Reshaping a nanobody against a DUF3870 domain-containing protein

The starting design is a 112-residue nanobody that sets its three CDR loops and part of its framework against a DUF3870 domain-containing protein from a Bacillota bacterium.

Target: MPVGGRRVKTYYIVGDAQVASNNPIQQQYGAFFVGLEVNVHGHIIEASCNAILPLTRDFVRRLLVGRNINDIEEICADVDRYYHGSSQRTIIVALKDAHKKYSSKIASQREN

Starting design: EVQLVESGGGLVQAGGSLRLSCVASGISISNDILAWYRQPPGNERDWVATIIIFGTYYADSVKGRFTVSRDNAKNTLYLQMNSLEPEDTATYYCWDNDNKIWGQGTLVTVSS

Modelled complex:
């Protein structure tokens, strides 16, 4: 262990959203999620999601990496503005869930 | 063949400035998510700054002092570091998030 200092590391957070489907065979209990690697201050180091298309996964990653999850309203506004796919609302729900998990689990561990 | 090479590190007194460069060869880094990380002696690699198409983002400890930028024509990522403090002493690495490639690092030592 380092002496004289606290080591800051990253955390993995998964935001979940129920995917609504009108296809009975495709109905799923928790089909969409966004994974975020964040530091203790909420900076998003890496991001991924379970969208089917690689292009969609990459676009969502590009919307998120480098941002701070505490800026959740600004992030969600950009999803609304730039992401015009059928999963737009689902992505926003998953991101807000991730923010809630960050706030409750990780933000409380910040050194004062 | 494919590599990122950092340069511009060195010894500088507190309050001074340095400009780091990261030159890519074998790949294009145009429009990639690019970042600077640093590893203080005896510590883990920490995130410093990220540049994406939509903007630039910084760790709280470097905000206002460091500026990340890129020159797509030169295939080069930069980090301008001003008002350097002894706590900025580290090996600085560039990271291409799209290609998942690290540079080999350049040492910055800030003396009081």
């Amino acid at each position: 262990m380092p002496v004289g200092g606290r080591r800051v590391k990253t955390y993995y957070i998964v935001g979940d959203a129920q995917v609504a489907s009108n296809n009975p065979i495709q109905q799923q209990y928790g089909a969409f999620f966004v994974g975020l690697e964040v530091n203790v201050h909420g900076h998003i180091i890496e991001a991924s999601c379970n969208a089917i298309l690689p292009l969609t996964r990459d676009f969502v990653r590009r919307l998120l990496v480098g941002r701070n999850i505490n800026d959740i309203e600004e992030i969600c506004a950009d999803v609304d503005r730039y992401y015009h796919g059928s999963s737009q609302r689902t992505i926003i729900v998953a991101l807000k869930d991730a923010h809630k998990k960050y706030s409750s689990k990780i933000a409380s561990q910040r050194e004062n | 063949e494919v590599q990122l090479v950092e340069s511009g590190g060195g010894l500088v007194q507190a309050g001074g400035s340095l400009r780091l460069s990261c030159v890519a060869s074998g790949i294009s880094i145009s429009n990639d998510i690019l970042a600077w990380y640093r590893q203080p002696p005896g510590n883990e690699r920490d995130w410093v700054a990220t540049i994406i198409i939509f903007g630039t983002y910084y760790a709280d400890s470097v905000k206002g002092r460091f500026t990340v930028s890129r020159d797509n024509a030169k295939n080069t990522l930069y980090l301008q570091m001003n008002s350097l403090e002894p706590e900025d002493t580290a090996t600085y690495y560039c990271w291409d998030n799209d290609n998942k490639i690290w540079g080999q690092g350049t040492l910055v030592t800030v003396s009081s």

Numbering is sequential along each chain and follows no antibody scheme. In CDR1, Asn31 makes a backbone hydrogen bond to target Arg62, and Ile33 rests against target Arg61, Arg62 and Val65. In CDR2, Thr50, Phe54 and Tyr57 together cover target Leu63, Gly66 and Arg67, where a helix gives way to a loop. In CDR3, Asn97, Asp98 and Lys100 meet the target's charged Glu46, Arg61 and Arg62. Framework Trp47 lies on a target strand at His43 and Ile45.

All structures and effects on binding described here are computed rather than measured. Each mutant is made from the template, meaning the best design so far, and every change is in the binder.

1. Might p.Asp98Val be expected to bind the target more poorly? Result: Yes, far poorer binding is expected. The template's Asp98 forms salt bridges with target Arg61 and Arg62, although it also lies near the like charge of target Asp58. With valine, the binder cannot be placed reliably. Losing the attraction to the arginines probably costs more than removing the repulsion saves.

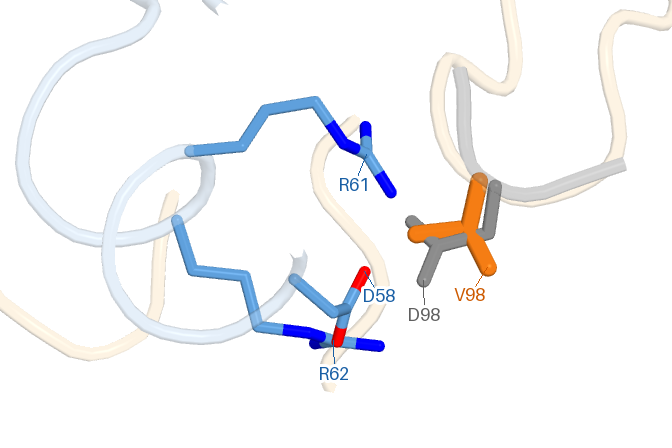
The p.Asp98Val site with target Asp58, Arg61 and Arg62, showing the old side chain in gray, the new one in orange and target residues in blue. Throughout, dashed lines are the polar contacts of just the one model drawn; the text follows the consensus of the predictions, so the two can differ.

2. Does p.Tyr57Asp leave predicted binding better or worse than the template's? Result: Much worse. Tyr57 lies against target Gly66 and Arg67, whereas the mutant has no dependable docking position. A negative charge near an arginine looks attractive, but the short aspartate apparently cannot replace the broad surface of a ring.

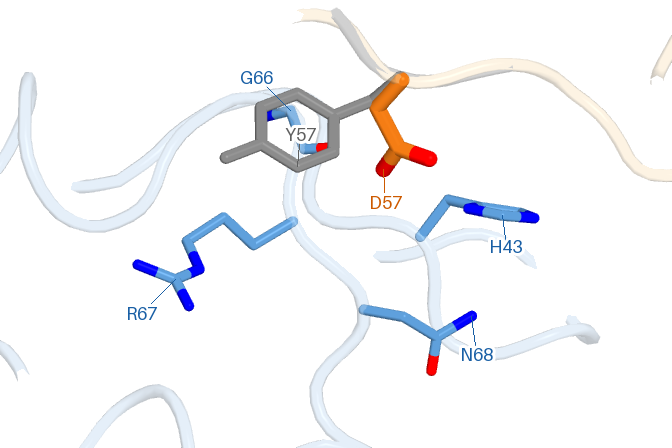
The p.Tyr57Asp mutant laid onto the template's pose, with target His43, Gly66, Arg67 and Asn68.

3. Would ordering p.Tyr57Phe with p.Asn97Phe give me a better binder? Result: Yes, a better one is predicted, and it becomes the template. Phe57 stays against target Arg67 but leaves Gly66. At binder position 97, hydrogen bonds to target Glu46 and Arg61 give way to packing against Ile45, Val65 and Gly66, plus a backbone hydrogen bond to Arg61. The binder shifts: its Tyr37 touches and hydrogen-bonds to target His43, its Thr50 bonds to the backbone of target Gly66, and its Asp98 clears target Asp58. Covering a hydrophobic patch plausibly helps, but this mutant cannot separate the two changes.

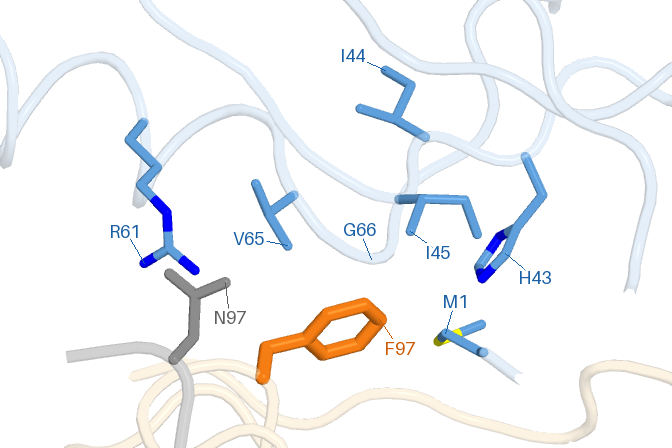
The p.Asn97Phe site, with target residues including His43, Ile45, Arg61, Val65 and Gly66.

4. Would p.Ile52Tyr with p.Trp95Leu tighten or loosen the modelled grip? Result: Loosen it greatly. In the template, Ile52 of CDR2 only grazes target Arg62 and Val65, and Trp95 of CDR3 has no lasting target contact. The mutant finds no convincing placement. Tyrosine may crowd the interface, or losing tryptophan may unsettle the binder's own structure; neither change can be singled out.

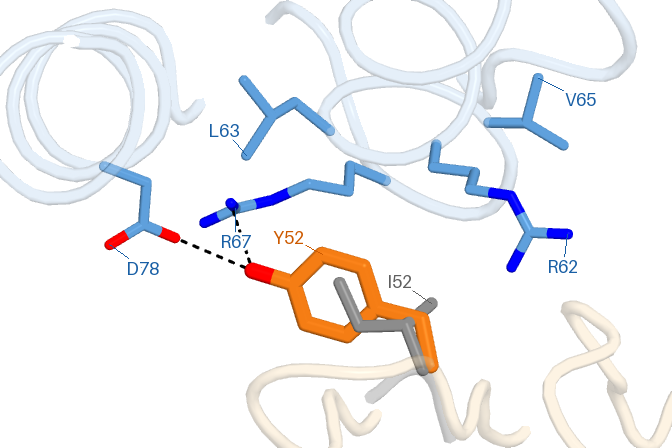
The p.Ile52Tyr site with target Arg62, Leu63, Val65, Arg67 and Asp78.

5. Might p.Phe97Ser be expected to bind more poorly? Result: Yes, poorer binding is expected. Serine keeps the backbone bond to target Arg61 and restores hydrogen bonds to Glu46 and Arg61, but gives up the packing against Ile45, Val65 and Gly66. Binder Tyr37 also loses target Met1 and His43, though binder Phe57 gains target Gly66. Nonpolar coverage from position 97 seems to be worth more than those polar bonds.

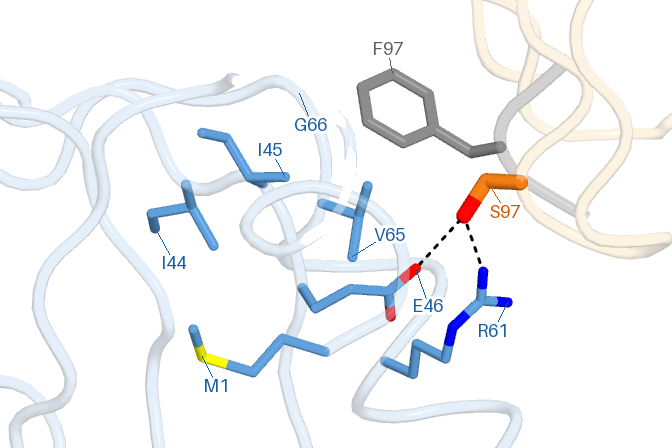
The p.Phe97Ser site, with target residues including Ile45, Glu46, Arg61 and Val65.

6. Is predicted binding better or worse with p.Phe97Gly and p.Asp98Phe together? Result: Far worse. The binder loses both the ring covering target Ile45, Val65 and Gly66 and the charge paired with target Arg61 and Arg62, and no trustworthy complex emerges. A phenylalanine one position along does not compensate, though each change's share of the loss is unknown.

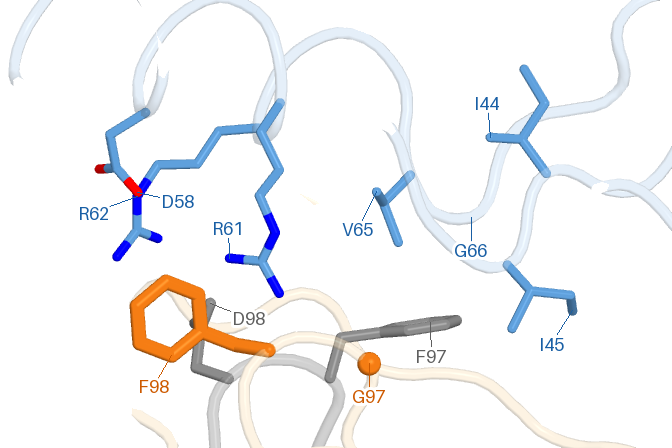
The p.Phe97Gly and p.Asp98Phe sites, with target residues including Ile45, Arg61, Arg62 and Val65.

7. Would p.Asn31Arg give me a better binder than I have now? Result: Yes, by prediction, and the change is carried forward. Arg31 makes the same backbone hydrogen bond to target Arg62 as asparagine. Elsewhere, binder Tyr37 and Trp102 lose touch with target Met1, and Tyr37 no longer presses against target His43. These contacts do not explain the gain.

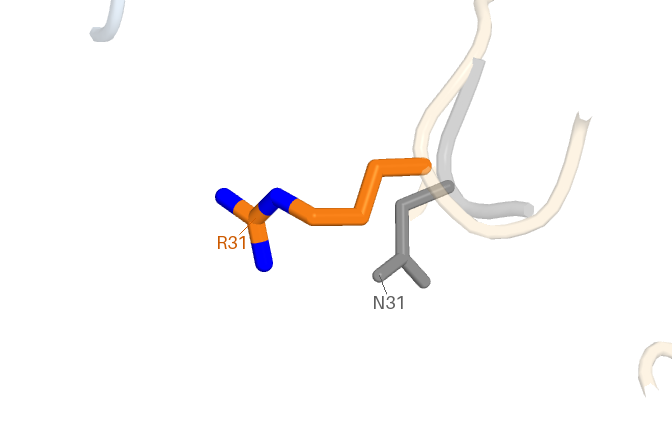
The p.Asn31Arg site, with no target residue near enough to draw.

8. Would p.Ser28Thr tighten or loosen the predicted grip? Result: Neither, likely, so the template keeps serine. Neither residue holds a steady target contact from this CDR1 position, which may be why an added methyl group matters little. Binder Tyr37 and Trp102 regain target Met1 without evident benefit.

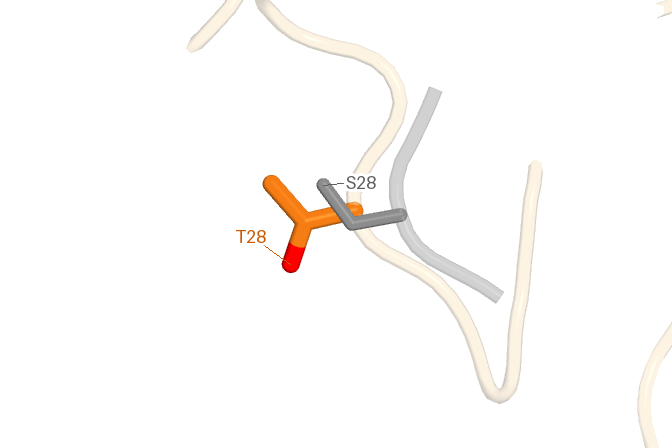
The p.Ser28Thr site, with no target residue within drawing range.

9. Might p.Asp98Glu be expected to weaken binding? Result: Yes, much weaker binding is expected. Glutamate keeps the salt bridge to target Arg61 but loses the one to Arg62, and binder Phe97 comes away from target Ile45. Since the charge is unchanged, the extra methylene probably puts the carboxylate where it cannot serve both arginines.

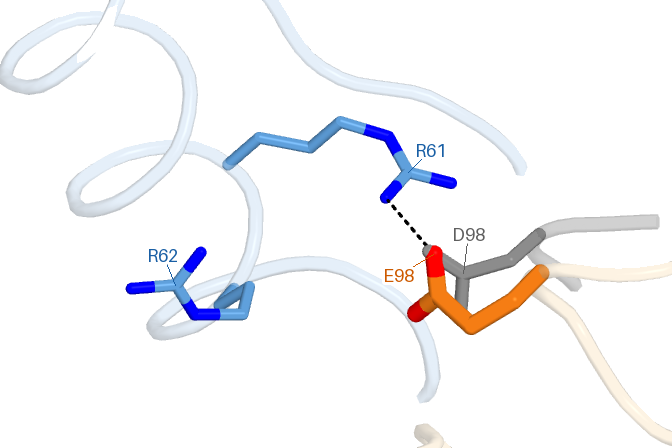
The p.Asp98Glu site with target Arg61 and Arg62.

10. Does p.Asp32Gly leave computed binding better or worse? Result: Better, and this mutant becomes the template. Position 32 in CDR1 only brushes target Arg62 before and after, but binder Phe54 now settles against that arginine. Glycine may let the loop adjust, which would make the benefit indirect.

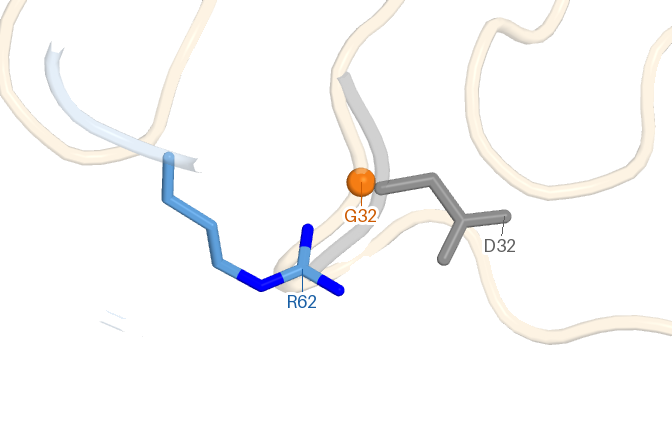
The p.Asp32Gly site with target Arg62.

11. Would ordering p.Asp98Gln get me a better binder? Result: No, a far worse one is predicted. Glutamine can hydrogen-bond but cannot reproduce aspartate's salt bridges to target Arg61 and Arg62, and the binder's placement becomes uncertain. Together with valine and glutamate, it suggests that both charge and length matter here.

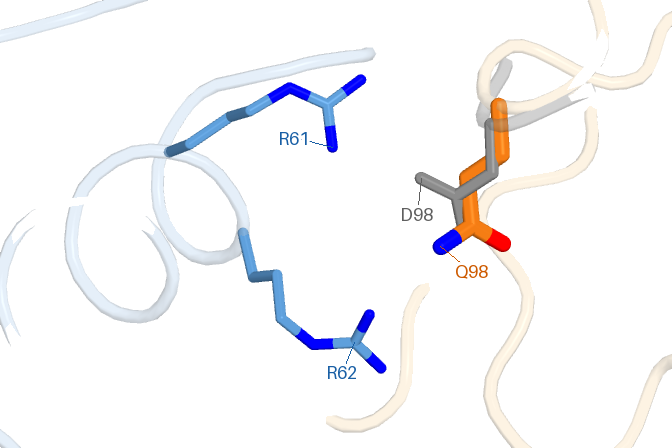
The p.Asp98Gln site with target Arg61 and Arg62.

12. Would p.Phe57Leu tighten or loosen the modelled hold? Result: Loosen it sharply. Leucine still lies against target Arg67, but target Arg62 loses its contact with binder Phe54 and its salt bridge with binder Asp98, while picking up binder Ile53. The flat ring at 57 may help seat the binder so that those other interactions can form.

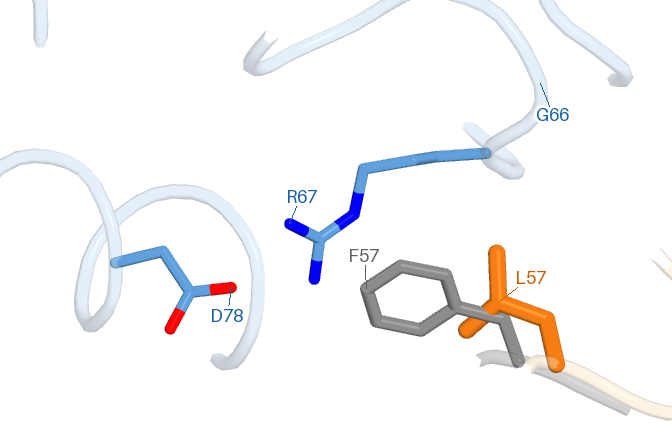
The p.Phe57Leu site with target Gly66, Arg67 and Asp78.

13. Might p.Ile52Leu be expected to bind more poorly? Result: Yes, a large loss is expected. Ile52 skims target Arg62, Leu63, Val65 and Arg67, while leucine skims only Arg62 and Val65. Such faint contacts hardly account for the drop. As the residues are isomers, shape may matter: isoleucine branches next to the backbone, leucine one carbon farther out.

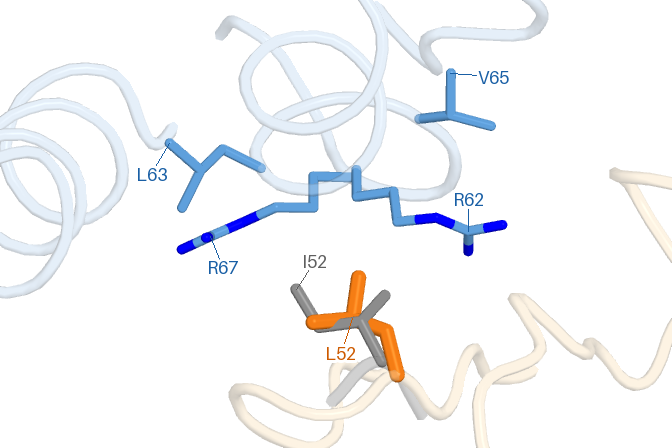
The p.Ile52Leu site with target Arg62, Leu63, Val65 and Arg67.

14. Is the binder predicted to do better or worse with p.Arg31Ser? Result: Far worse. Position 31 loses its backbone hydrogen bond to target Arg62 and keeps no stable contact, and binder Phe97 loses its backbone bond to target Arg61. Asparagine and arginine both support the bond from 31, so the side chain may influence how the loop sits.

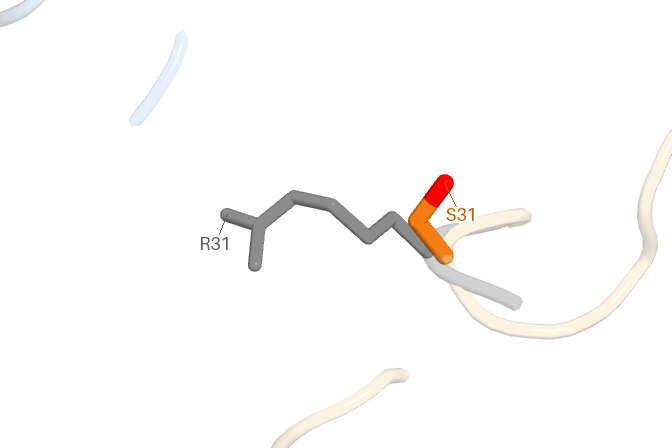
The p.Arg31Ser site, with no target residue close enough to appear.

15. Would p.Ile52Thr give me a better binder than the template? Result: Yes, stronger binding is predicted, and the change is kept. Threonine lightly touches target Arg62 and Val65, dropping isoleucine's faint contacts with Leu63 and Arg67, and binder Tyr37 again leans on target His43. Threonine retains the branch next to the backbone with less bulk, which may suit a cramped site and fits the losses in the leucine and tyrosine mutants.

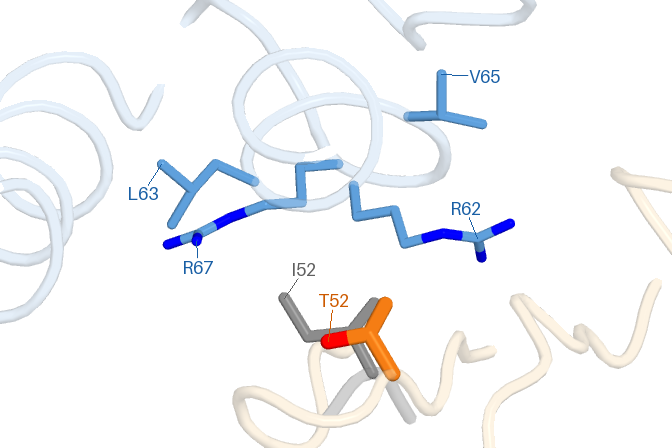
The p.Ile52Thr site with target Arg62, Leu63, Val65 and Arg67.

16. Would p.Phe57Met tighten or loosen the computed grip? Result: Loosen it. Methionine rests against target Arg67 as phenylalanine does, so the contacts alone give no explanation. A flexible chain may support an arginine less well than a rigid aromatic face.

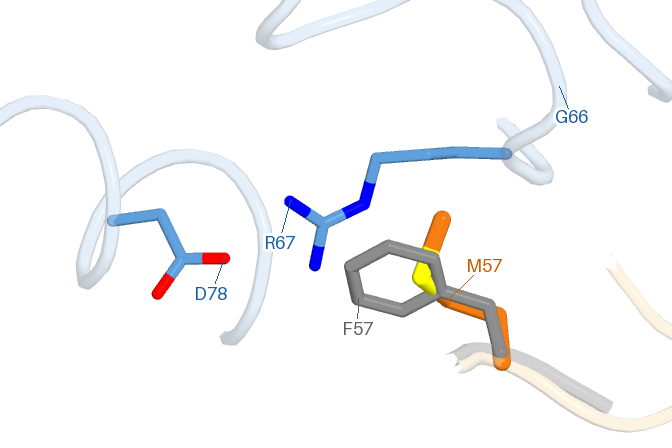
The p.Phe57Met site with target Gly66, Arg67 and Asp78.

17. Might p.Phe54Gln be expected to bind less well? Result: Yes, poorer binding is expected. The template's Phe54 nestles among the target's helical residues Phe59, Arg62, Leu63 and Tyr82, whereas glutamine reaches only Leu63 and Tyr82. A polar amide probably fills this largely hydrophobic patch less well than a ring.

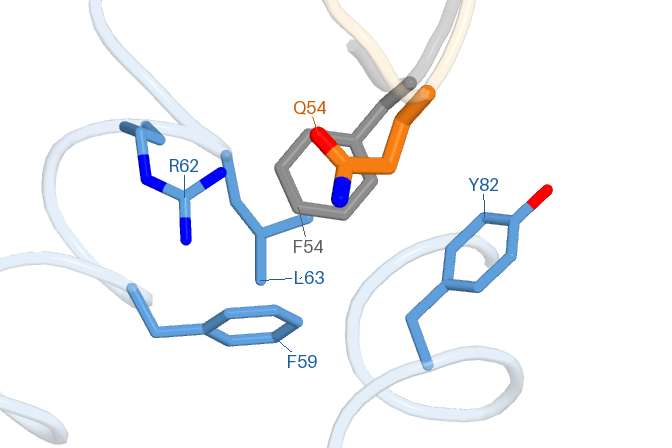
The p.Phe54Gln site with target Phe59, Arg62, Leu63 and Tyr82.

18. Do p.Ser28Asp and p.Phe57Tyr leave predicted binding better or worse? Result: Neither; it looks about equal, and the template stands. Binder position 28 still has no steady target contact. Tyr57 keeps the ring against target Arg67 and adds a hydrogen bond to it. Unless the changes offset each other, either aromatic residue seems to serve.

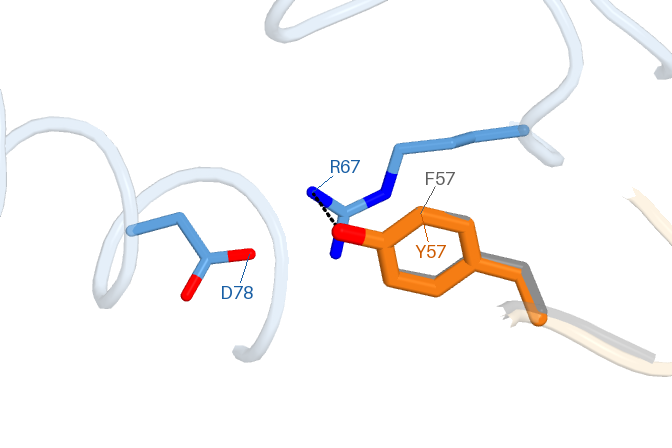
The p.Phe57Tyr site with target Arg67 and Asp78.

The best design overall is mutant 15, which carries p.Asn31Arg, p.Asp32Gly, p.Ile52Thr, p.Tyr57Phe and p.Asn97Phe. It is predicted to bind far better than the starting design, and its interface is modelled with confidence.

Final design: EVQLVESGGGLVQAGGSLRLSCVASGISISRGILAWYRQPPGNERDWVATITIFGTFYADSVKGRFTVSRDNAKNTLYLQMNSLEPEDTATYYCWDFDNKIWGQGTLVTVSS

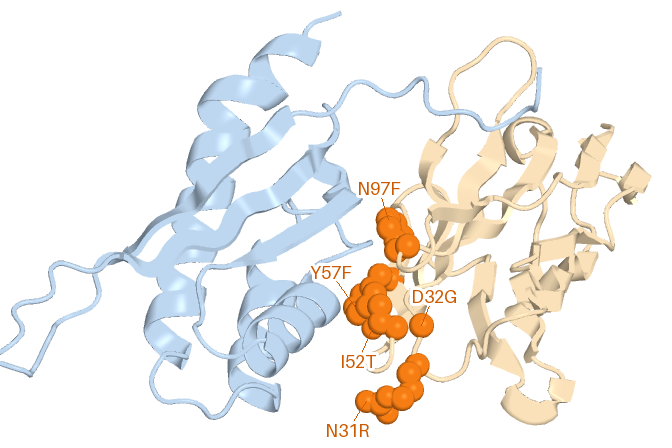
The whole final complex, with the target in pale blue, the binder in pale orange and side chains that differ from the start as orange spheres.

Against this target, the predictions favor a binder with aspartate at 98, bridging target Arg61 and Arg62, supported by aromatic rings. Binder Phe97 covers target Ile45, Val65 and Gly66; binder Phe54 meets target Phe59, Arg62, Leu63 and Tyr82; and phenylalanine, or probably tyrosine, at 57 lies against target Arg67. Around them, binder Ile33, Tyr37, Thr50 and Lys100 engage target Val65, His43, Gly66 and Glu46 respectively, though no mutant tests their importance.

The predictions also favor arginine at binder position 31, glycine at 32 and the compact threonine at 52, for reasons the contacts leave largely open, while position 28 appears tolerant. They argue against a neutral or longer residue at 98, a nonaromatic one at 57, serine at 31 or 97, glutamine at 54 and leucine at 52.